Side-chain choices in a minibinder against gamma-glutamylcyclotransferase

This site on gamma-glutamylcyclotransferase from leotiomyceta posed a problem of mixed chemistry. Its loops set nonpolar side chains beside charged groups and backbone amides, so a binder had to cover greasy surface without leaving polar atoms buried and unpaired. All structures and binding effects described here were computed, not measured.

Target sequence: MSPTKPPQTLYFGYGSNLWLHQMHQRCPTSTYHGIARLKQFRWIINARGYANIVALQAETLTKTPSYENEVWGLIYSLSPKDEERLDRNEGVPVAYTKEMLEVEFWAVRDQDPPDVKGRSEMRSVLVYINRILVEADKPKTEYVFRMNMGIRDALAQGVPRGYVEQVMRNFIPEDESGGDGESGKELAMKQAEDFEDGL

Starting binder sequence: SRRERTRREIRALARAVRAFKRMMDEADADEEVRERHAELAERLRAVRQAFIEGGDPEEIRRRFHFVAVEVERLYDRFMAEYGGR

A model of the two together, with the target as the first chain:
């Protein structure tokens, strides 16, 4: 009996690959399956200026439950070819290394996003992680936009707003433009005025 | 233990440094990038040797962290210049 299809790898995206469009550009045959929660880790921006996750010590985890003690993200399936593409994009093994970790998973429903109040399933999933650069730092400027696009998609898929507000917003400022009724011309003029002060 | 974690981290960075060398060779990176890499590889070997000899754990971790950060900075510059080739 031969396989009719190569095995797929389940991948846990917790950084800018929360942005569904970017993920499709990077991995054209990937399929989005739902959201997941990784316990006993903390989400940061590290010294490279990109997202990372940091394992927490067991004694730290016996304290009050907190979004700061878990990581939320999206689950994709990857063909072997797309996993190779992702490995290159993630700079394996220099920028990140690959590990398989256990997550709680909530699948997309027929016509609805995942429902985290429902039952979860445990899944072994691929993560890209830097076990060495574990100290928090500021994001690279160009990464902020991509993270905000990813956060928007993650929220639409049911990632808790509390997680975004209490954890991710410590690092990733929300877009400051786009208030109701503000025109593109008014925004451009405000940016010109700020530029005169920005030195 | 902290010592076992440090050992694993040193081994992991050594693997990354070797993989980086291969990437530089494939991209035919210029001498400036190669010389900095060689300097960082040498520093890592010195950190590993101090670790084996039972040196001060705080100093070993400080030296290790410096090398790790500098390797990642060099990698980011390398990718900016040679990435997508």
């Amino acid at each position: 009996m031969s396989p009719t299809k190569p095995p797929q790898t389940l991948y846990f995206g917790y950084g800018s690959n929360l942005w569904l469009h970017q993920m499709h550009q990077r991995c054209p045959t990937s399929t989005y399956h739902g959201i997941a929660r990784l316990k006993q880790f903390r989400w940061i921006i590290n010294a490279r200026g990109y997202a990372n996750i940091v394992a927490l010590q067991a004694e730290t985890l016996t304290k009050t439950p907190s979004y700061e003690n878990e990581v939320w993200g999206l689950i994709y399936s990857l063909s072997p070819k797309d996993e190779e593409r992702l490995d290159r994009n993630e700079g394996v093994p220099v920028a990140y290394t690959k590990e398989m970790l256990e997550v709680e998973f909530w699948a997309v429903r027929d016509q609805d996003p995942p429902d985290v109040k429902g039952r979860s399933e445990m899944r072994s999933v691929l993560v890209y992680i830097n076990r060495i650069l574990v100290e928090a730092d500021k994001p690279k400027t160009e990464y902020v936009f991509r993270m905000n696009m990813g956060i928007r998609d993650a929220l639409a898929q049911g990632v808790p707003r509390g997680y975004v507000e209490q954890v991710m917003r410590n690092f990733i400022p929300e877009d400051e433009s786009g208030g109701d009724g503000e025109s593109g011309k008014e925004l451009a003029m405000k940016q010109a005025e700020d530029f005169e002060d920005g030195l | 233990s902290r010592r076992e974690r440090t050992r694993r981290e040193i081994r992991a960075l050594a693997r990354a440094v070797r993989a980086f060398k291969r990437m530089m060779d494939e991209a035919d990176a210029d001498e400036e990038v190669r010389e900095r890499h060689a300097e960082l590889a040498e520093r890592l070997r010195a950190v590993r040797q101090a670790f084996i000899e039972g040196g001060d754990p705080e100093e070993i971790r400080r030296r290790f962290h410096f090398v790790a950060v500098e390797v990642e900075r060099l990698y980011d510059r390398f990718m900016a210049e040679y990435g997508g080739r």

The 85-residue binder faced the site with helices 1 and 3. Its Leu13 and Phe64 rested on target Ile132, while its Ala19, Met23 and Tyr75 covered the target loop from Gly91 to Ala95. Binder Glu72 and Asp76 formed salt bridges with target Arg48. Each mutant was made from the running best binder, initially this design, and compared with it.

Val69→Leu + Tyr75→Gln ranked far worse. On helix 3, Val69 had grazed target Leu133, and Tyr75 had lain against target Gly91, Val94 and Ala95. The mutant could not be placed reliably on the target. Loss of the broad aromatic face was a plausible cause, although either mutation could have contributed.

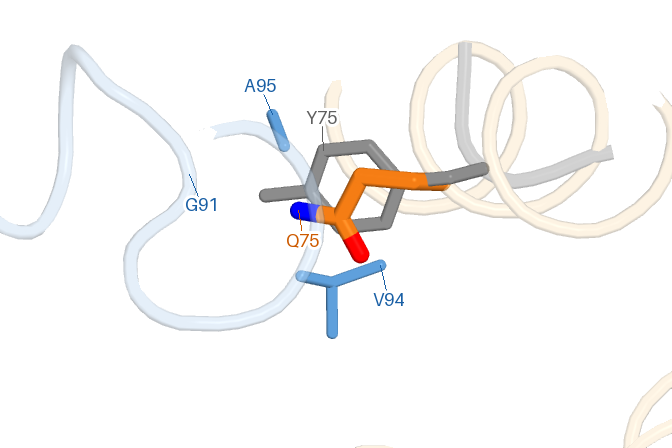
Tyr75→Gln is shown with the old side chain gray, the new one orange, and target Gly91, Val94 and Ala95 blue. In every panel, a dashed line is a polar contact in that particular model; some don't hold up in repeat predictions, and the text doesn't count them.

Ala19→Leu + Glu72→Asp was a much poorer predicted binder, with no dependable binding geometry. Ala19 on helix 1 had touched target Pro93, and Glu72 on helix 3 had met target Arg48 and Leu133. Leucine might have crowded the proline, or the shorter acid might have reached the arginine poorly.

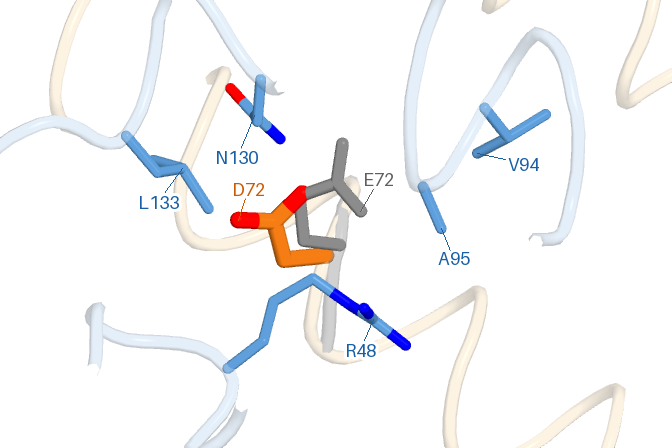
Glu72→Asp is overlaid on the earlier pose, near target Arg48 and Leu133.

Tyr75→Val was strongly disfavored by the calculation, and its placement was uncertain. This single mutation showed that the tyrosine mattered, probably because a short, branched side chain could not span target Gly91, Val94 and Ala95 as the ring had.

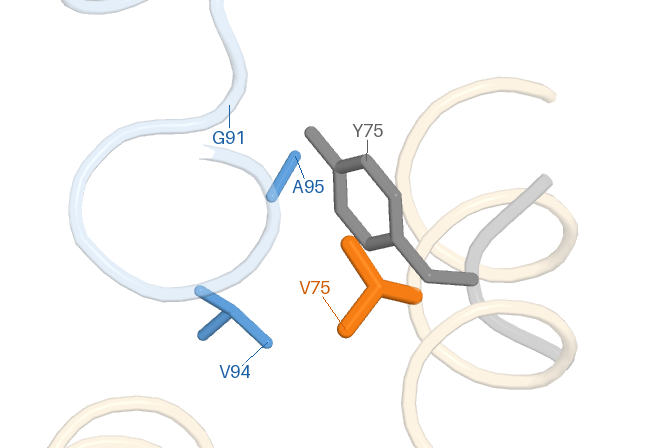
Tyr75→Val appears beside target Gly91, Val94 and Ala95.

Ala68→Val was predicted to destabilize the complex greatly. Ala68 on helix 3 had only brushed target Ile132 and Leu133, yet valine left no trustworthy model of the interface. The space may have been tight, or valine's lower helix propensity may have hurt.

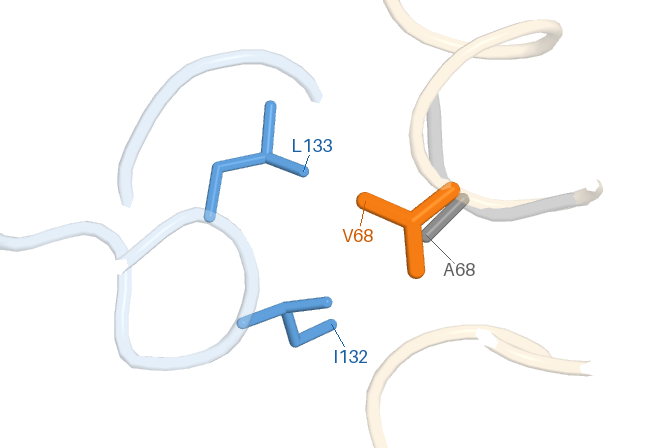
Ala68→Val is superimposed on the earlier pose, with target Ile132 and Leu133.

Glu9→Asp + Phe64→Tyr ranked far worse. Glu9 on helix 1 had skimmed target Arg131 and Ile132, and Phe64 on helix 3 had pressed against that isoleucine. An added hydroxyl could have been costly on a nonpolar patch, but with two mutations and no reliable complex, the cause stayed open.

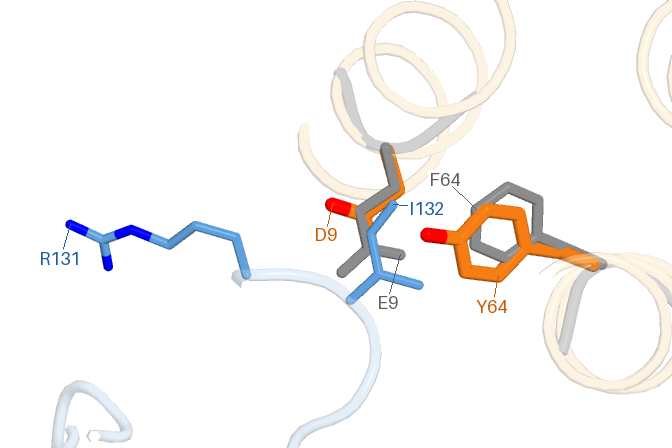
Phe64→Tyr and Glu9→Asp are laid onto the earlier pose, beside target Arg131 and Ile132.

Val69→Met + Glu72→Gln was a poorer predicted binder. Met69 reached target Ala47 and Leu133. Gln72 stayed against target Arg48 and Leu133, trading the salt bridge for hydrogen bonds to that arginine and the backbone of target Val94. These seemingly useful contacts did not explain the decline.

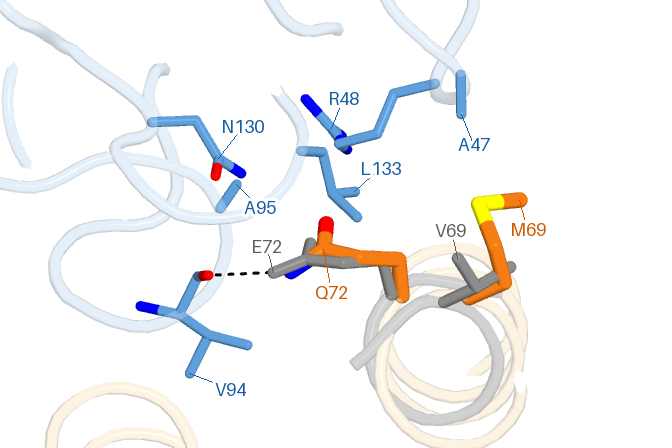
Glu72→Gln and Val69→Met are drawn with target Ala47, Arg48, Val94 and Leu133.

Met23→Phe + Glu72→Leu ranked about the same and was not kept. On helix 1, Phe23 retained methionine's contact with target Val94 and added target Pro93. Leu72 lost the salt bridge but nestled among target Arg48, Val94, Ala95 and Leu133. Nonpolar packing may have made up for the missing charge pair.

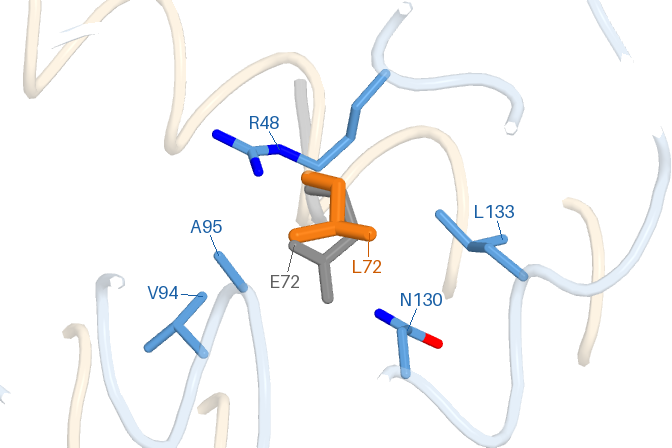
Glu72→Leu is shown among target Arg48, Val94, Ala95 and Leu133.

Ala19→Leu + Met23→Asp left predicted binding essentially unchanged, and the starting design remained the running best. Leu19 met target Pro93 as alanine had, while Asp23 kept only a trace of methionine's contact with target Val94. Leucine's acceptance here made Glu72→Asp the likelier cause of the earlier loss.

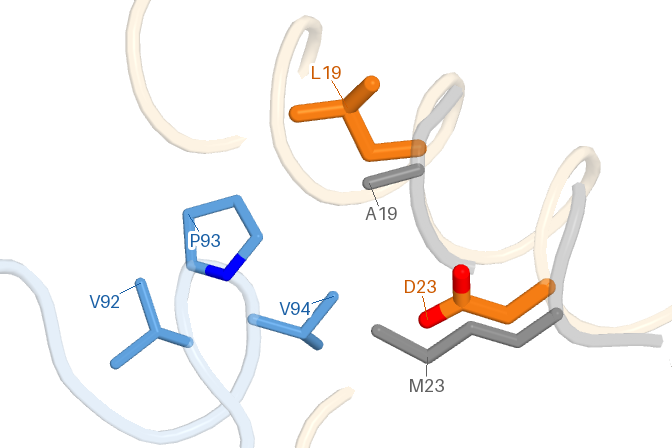
Met23→Asp and Ala19→Leu appear with target Val92, Pro93 and Val94.

Arg5→Thr + Val71→Tyr was heavily disfavored by the calculation. Arg5 on helix 1 had made glancing contact with target Gln57, as had Val71 on helix 3 with target Val94. No convincing arrangement emerged for the mutant. Tyrosine may have been too bulky, but its effect was not isolated.

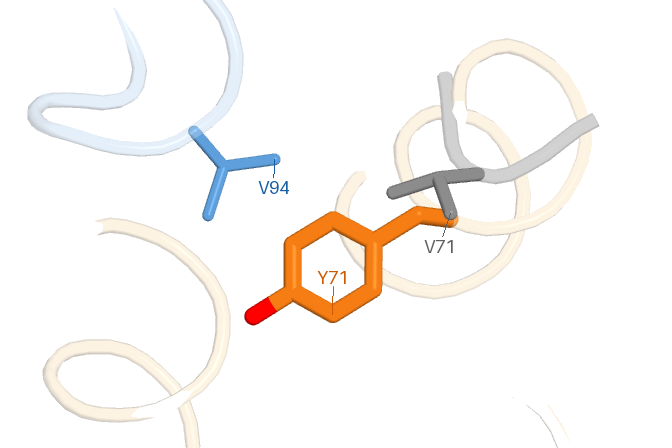
Val71→Tyr is drawn next to target Val94.

Glu72→His was a far better predicted binder and became the running best. Histidine preserved the packing against target Arg48 and Leu133, gave up the salt bridge, and hydrogen-bonded to target Asn130 and the backbone of target Val94. Elsewhere, binder Ala12 settled onto target Ile132, and binder Met23 lost its packing with target Val94. The imidazole probably suited this mixed pocket by combining a flat packing face with two hydrogen-bonding nitrogens. Glutamine had made the same backbone bond, but none to the asparagine.

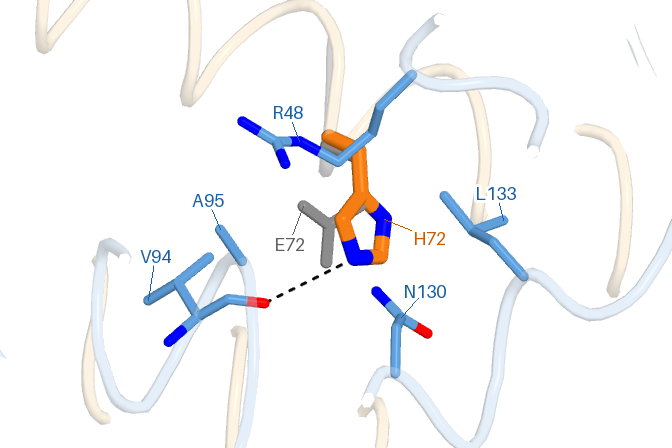
Glu72→His is shown with target Arg48, Val94, Asn130 and Leu133.

Phe64→Leu ranked worse than the new running best. Leucine made no lasting contact where the ring had covered target Ile132. Binder Ala12 also left that isoleucine, although binder Glu9 moved against it. Phenylalanine's reach seemed to matter as well as its nonpolar character.

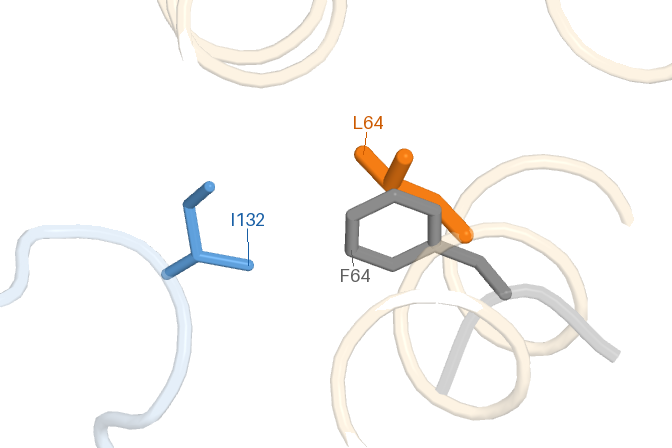
Phe64→Leu appears beside target Ile132.

Arg5→Met + His65→Tyr was predicted to stabilize the complex, and both mutations were carried forward. Met5, like arginine, only grazed target Gln57. On helix 3, His65 had leaned on target Glu135; tyrosine kept that contact, hydrogen-bonded to the same residue's backbone and reached target Leu133. The contacts pointed to tyrosine without proving it responsible.

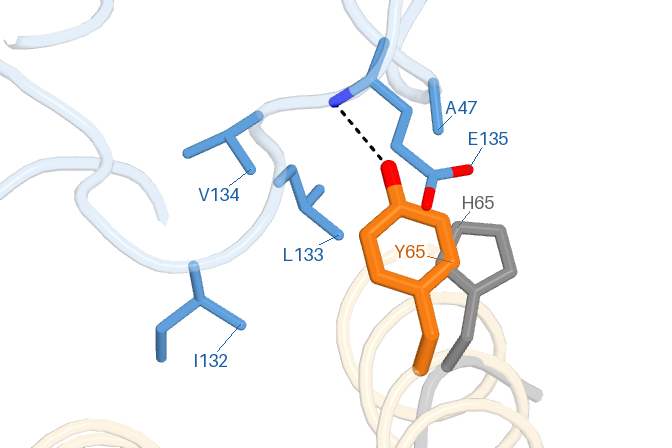
His65→Tyr is drawn with target Ala47 and Ile132 through Glu135.

Tyr65→Gln was disfavored by the calculation. Glutamine lost the backbone hydrogen bond and merely brushed target Ile132, Leu133 and Glu135. This supported a role for tyrosine, whose rigid ring could presumably pack while holding its hydroxyl in place.

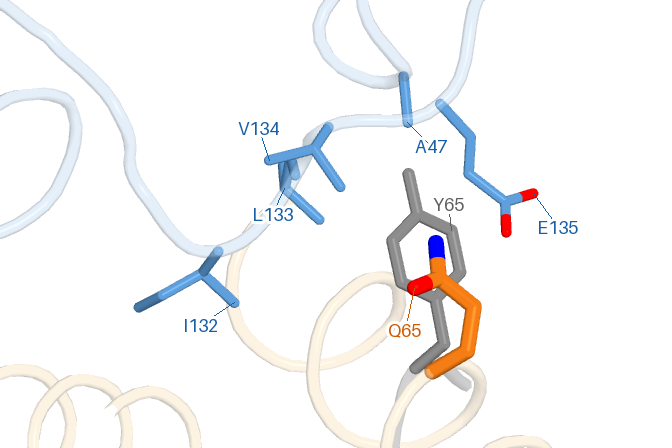
Tyr65→Gln is shown near target Ile132, Leu133 and Glu135.

Met5→Arg + Glu9→Gln ranked better and became the running best. The restored Arg5 now lay against target Gln57 and hydrogen-bonded to it. Gln9 turned a faint contact into a hydrogen bond with the backbone of target Arg131. Unlike a carboxylate, an amide could donate to a backbone carbonyl, which may have helped seat both binder residues.

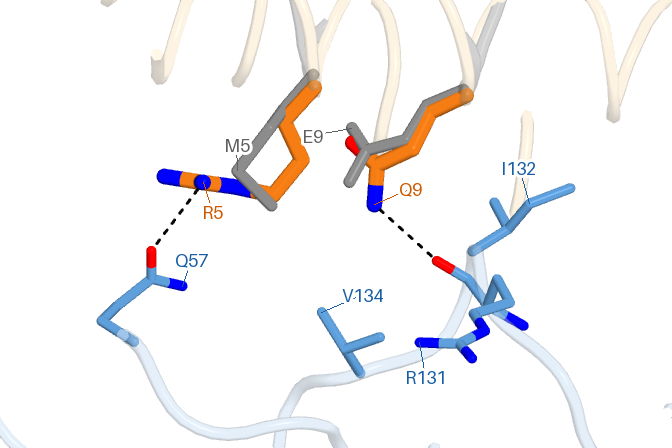
Glu9→Gln and Met5→Arg appear with target Gln57, Arg131 and Ile132.

Gln9→His + Ala68→Ile was predicted to destabilize the complex. His9 exchanged the bond to target Arg131 for packing on target Ile132, and Ile68 pressed more fully than alanine on target Ile132 and Leu133. Binder Ala12 and Phe64 lost their hold on target Ile132, suggesting that the new packing displaced more useful contacts.

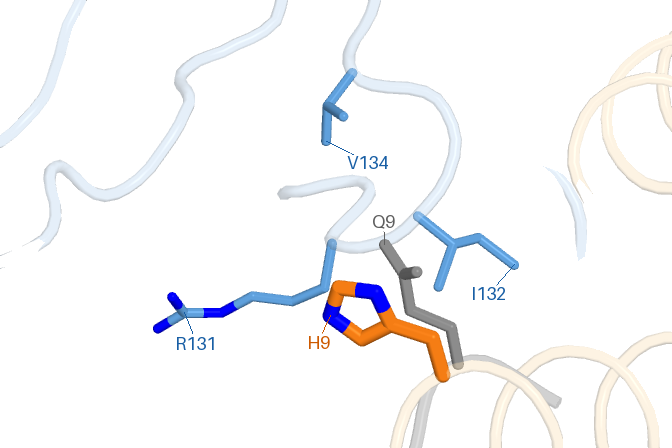
Gln9→His is drawn beside target Arg131, Ile132 and Val134.

Arg5→Asn + Leu13→Tyr was a much poorer predicted binder. Asn5 lost contact with target Gln57, while Tyr13 on helix 1 still met target Ile132. Binder Ala12 left that isoleucine, and binder Tyr65 moved onto it, losing its bond to target Glu135. Either mutation might have shifted how the helices sat.

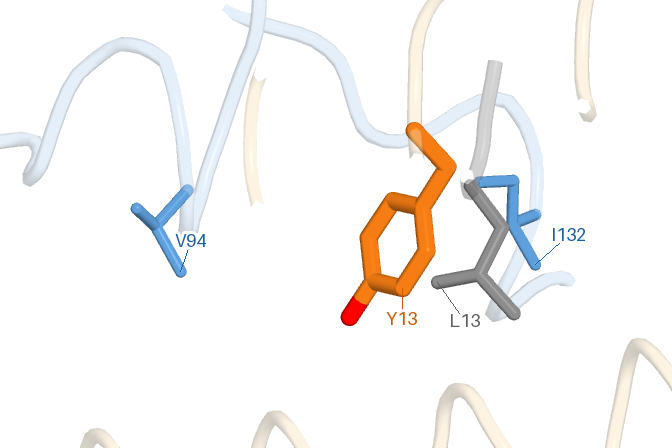
Leu13→Tyr is shown with target Val94 and Ile132.

Met24→Phe was neither favored nor disfavored by the calculation and was not retained. Neither side chain at this helix 1 position engaged the target consistently, which probably explained the indifference.

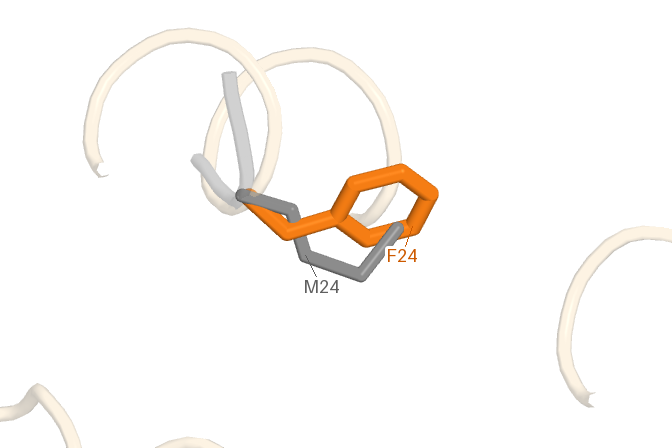
Met24→Phe is shown with no target residue near enough to draw.

Leu13→Val + Val69→Ile ranked far worse. Val13 still rested on target Ile132, and Ile69 skimmed target Leu133 but no longer target Ala47. Although binder Gln9 and Met23 gained packing, the hydrogen bonds to target Gln57 and Glu135 disappeared, as did binder Ala12's contact. Small changes in shape had apparently spread across the interface.

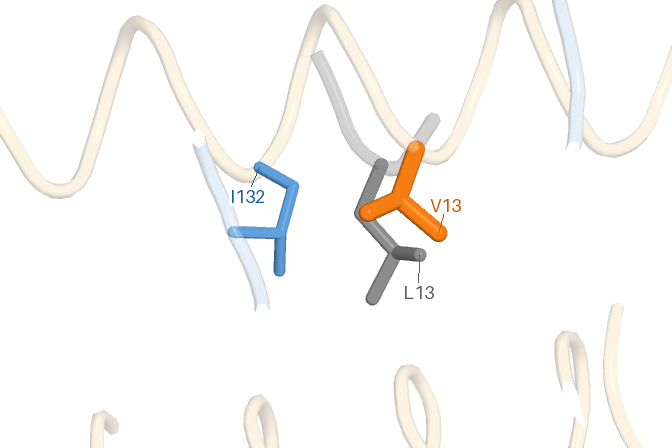
Leu13→Val appears next to target Ile132.

The best design overall carried Glu9→Gln + His65→Tyr + Glu72→His. It was a far better predicted binder than the starting design, and its interface was modelled with confidence.

Final binder sequence: SRRERTRRQIRALARAVRAFKRMMDEADADEEVRERHAELAERLRAVRQAFIEGGDPEEIRRRFYFVAVEVHRLYDRFMAEYGGR

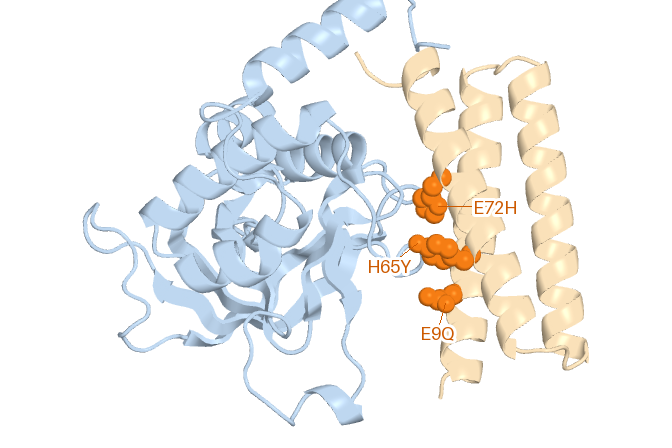
The final complex is shown with the target pale blue, the binder pale orange, and side chains that differ from the start as orange spheres.

Taken together, the predictions favored close packing combined with hydrogen bonds to the target's loop backbones. On binder helix 3, this meant histidine at 72 for target Val94 and Asn130, tyrosine at 65 for target Leu133 and Glu135, and tyrosine at 75 across target Gly91, Val94 and Ala95. Binder Asp76 supplied the remaining salt bridge to target Arg48. On helix 1, the preferred pair was Arg5 and Gln9, bonding to target Gln57 and Arg131. Target Ile132 was best covered by the binder's nonpolar Ala12, Leu13 and Phe64.

The calculation tolerated the changes tried at binder positions 23 and 24. It disfavored replacing the rings at 64, 65 or 75 with smaller side chains, and enlarging Ala68. Changes to binder Leu13, Val69 and Val71, and aspartate at 72, also appeared only in poorer predicted binders, though always alongside another mutation.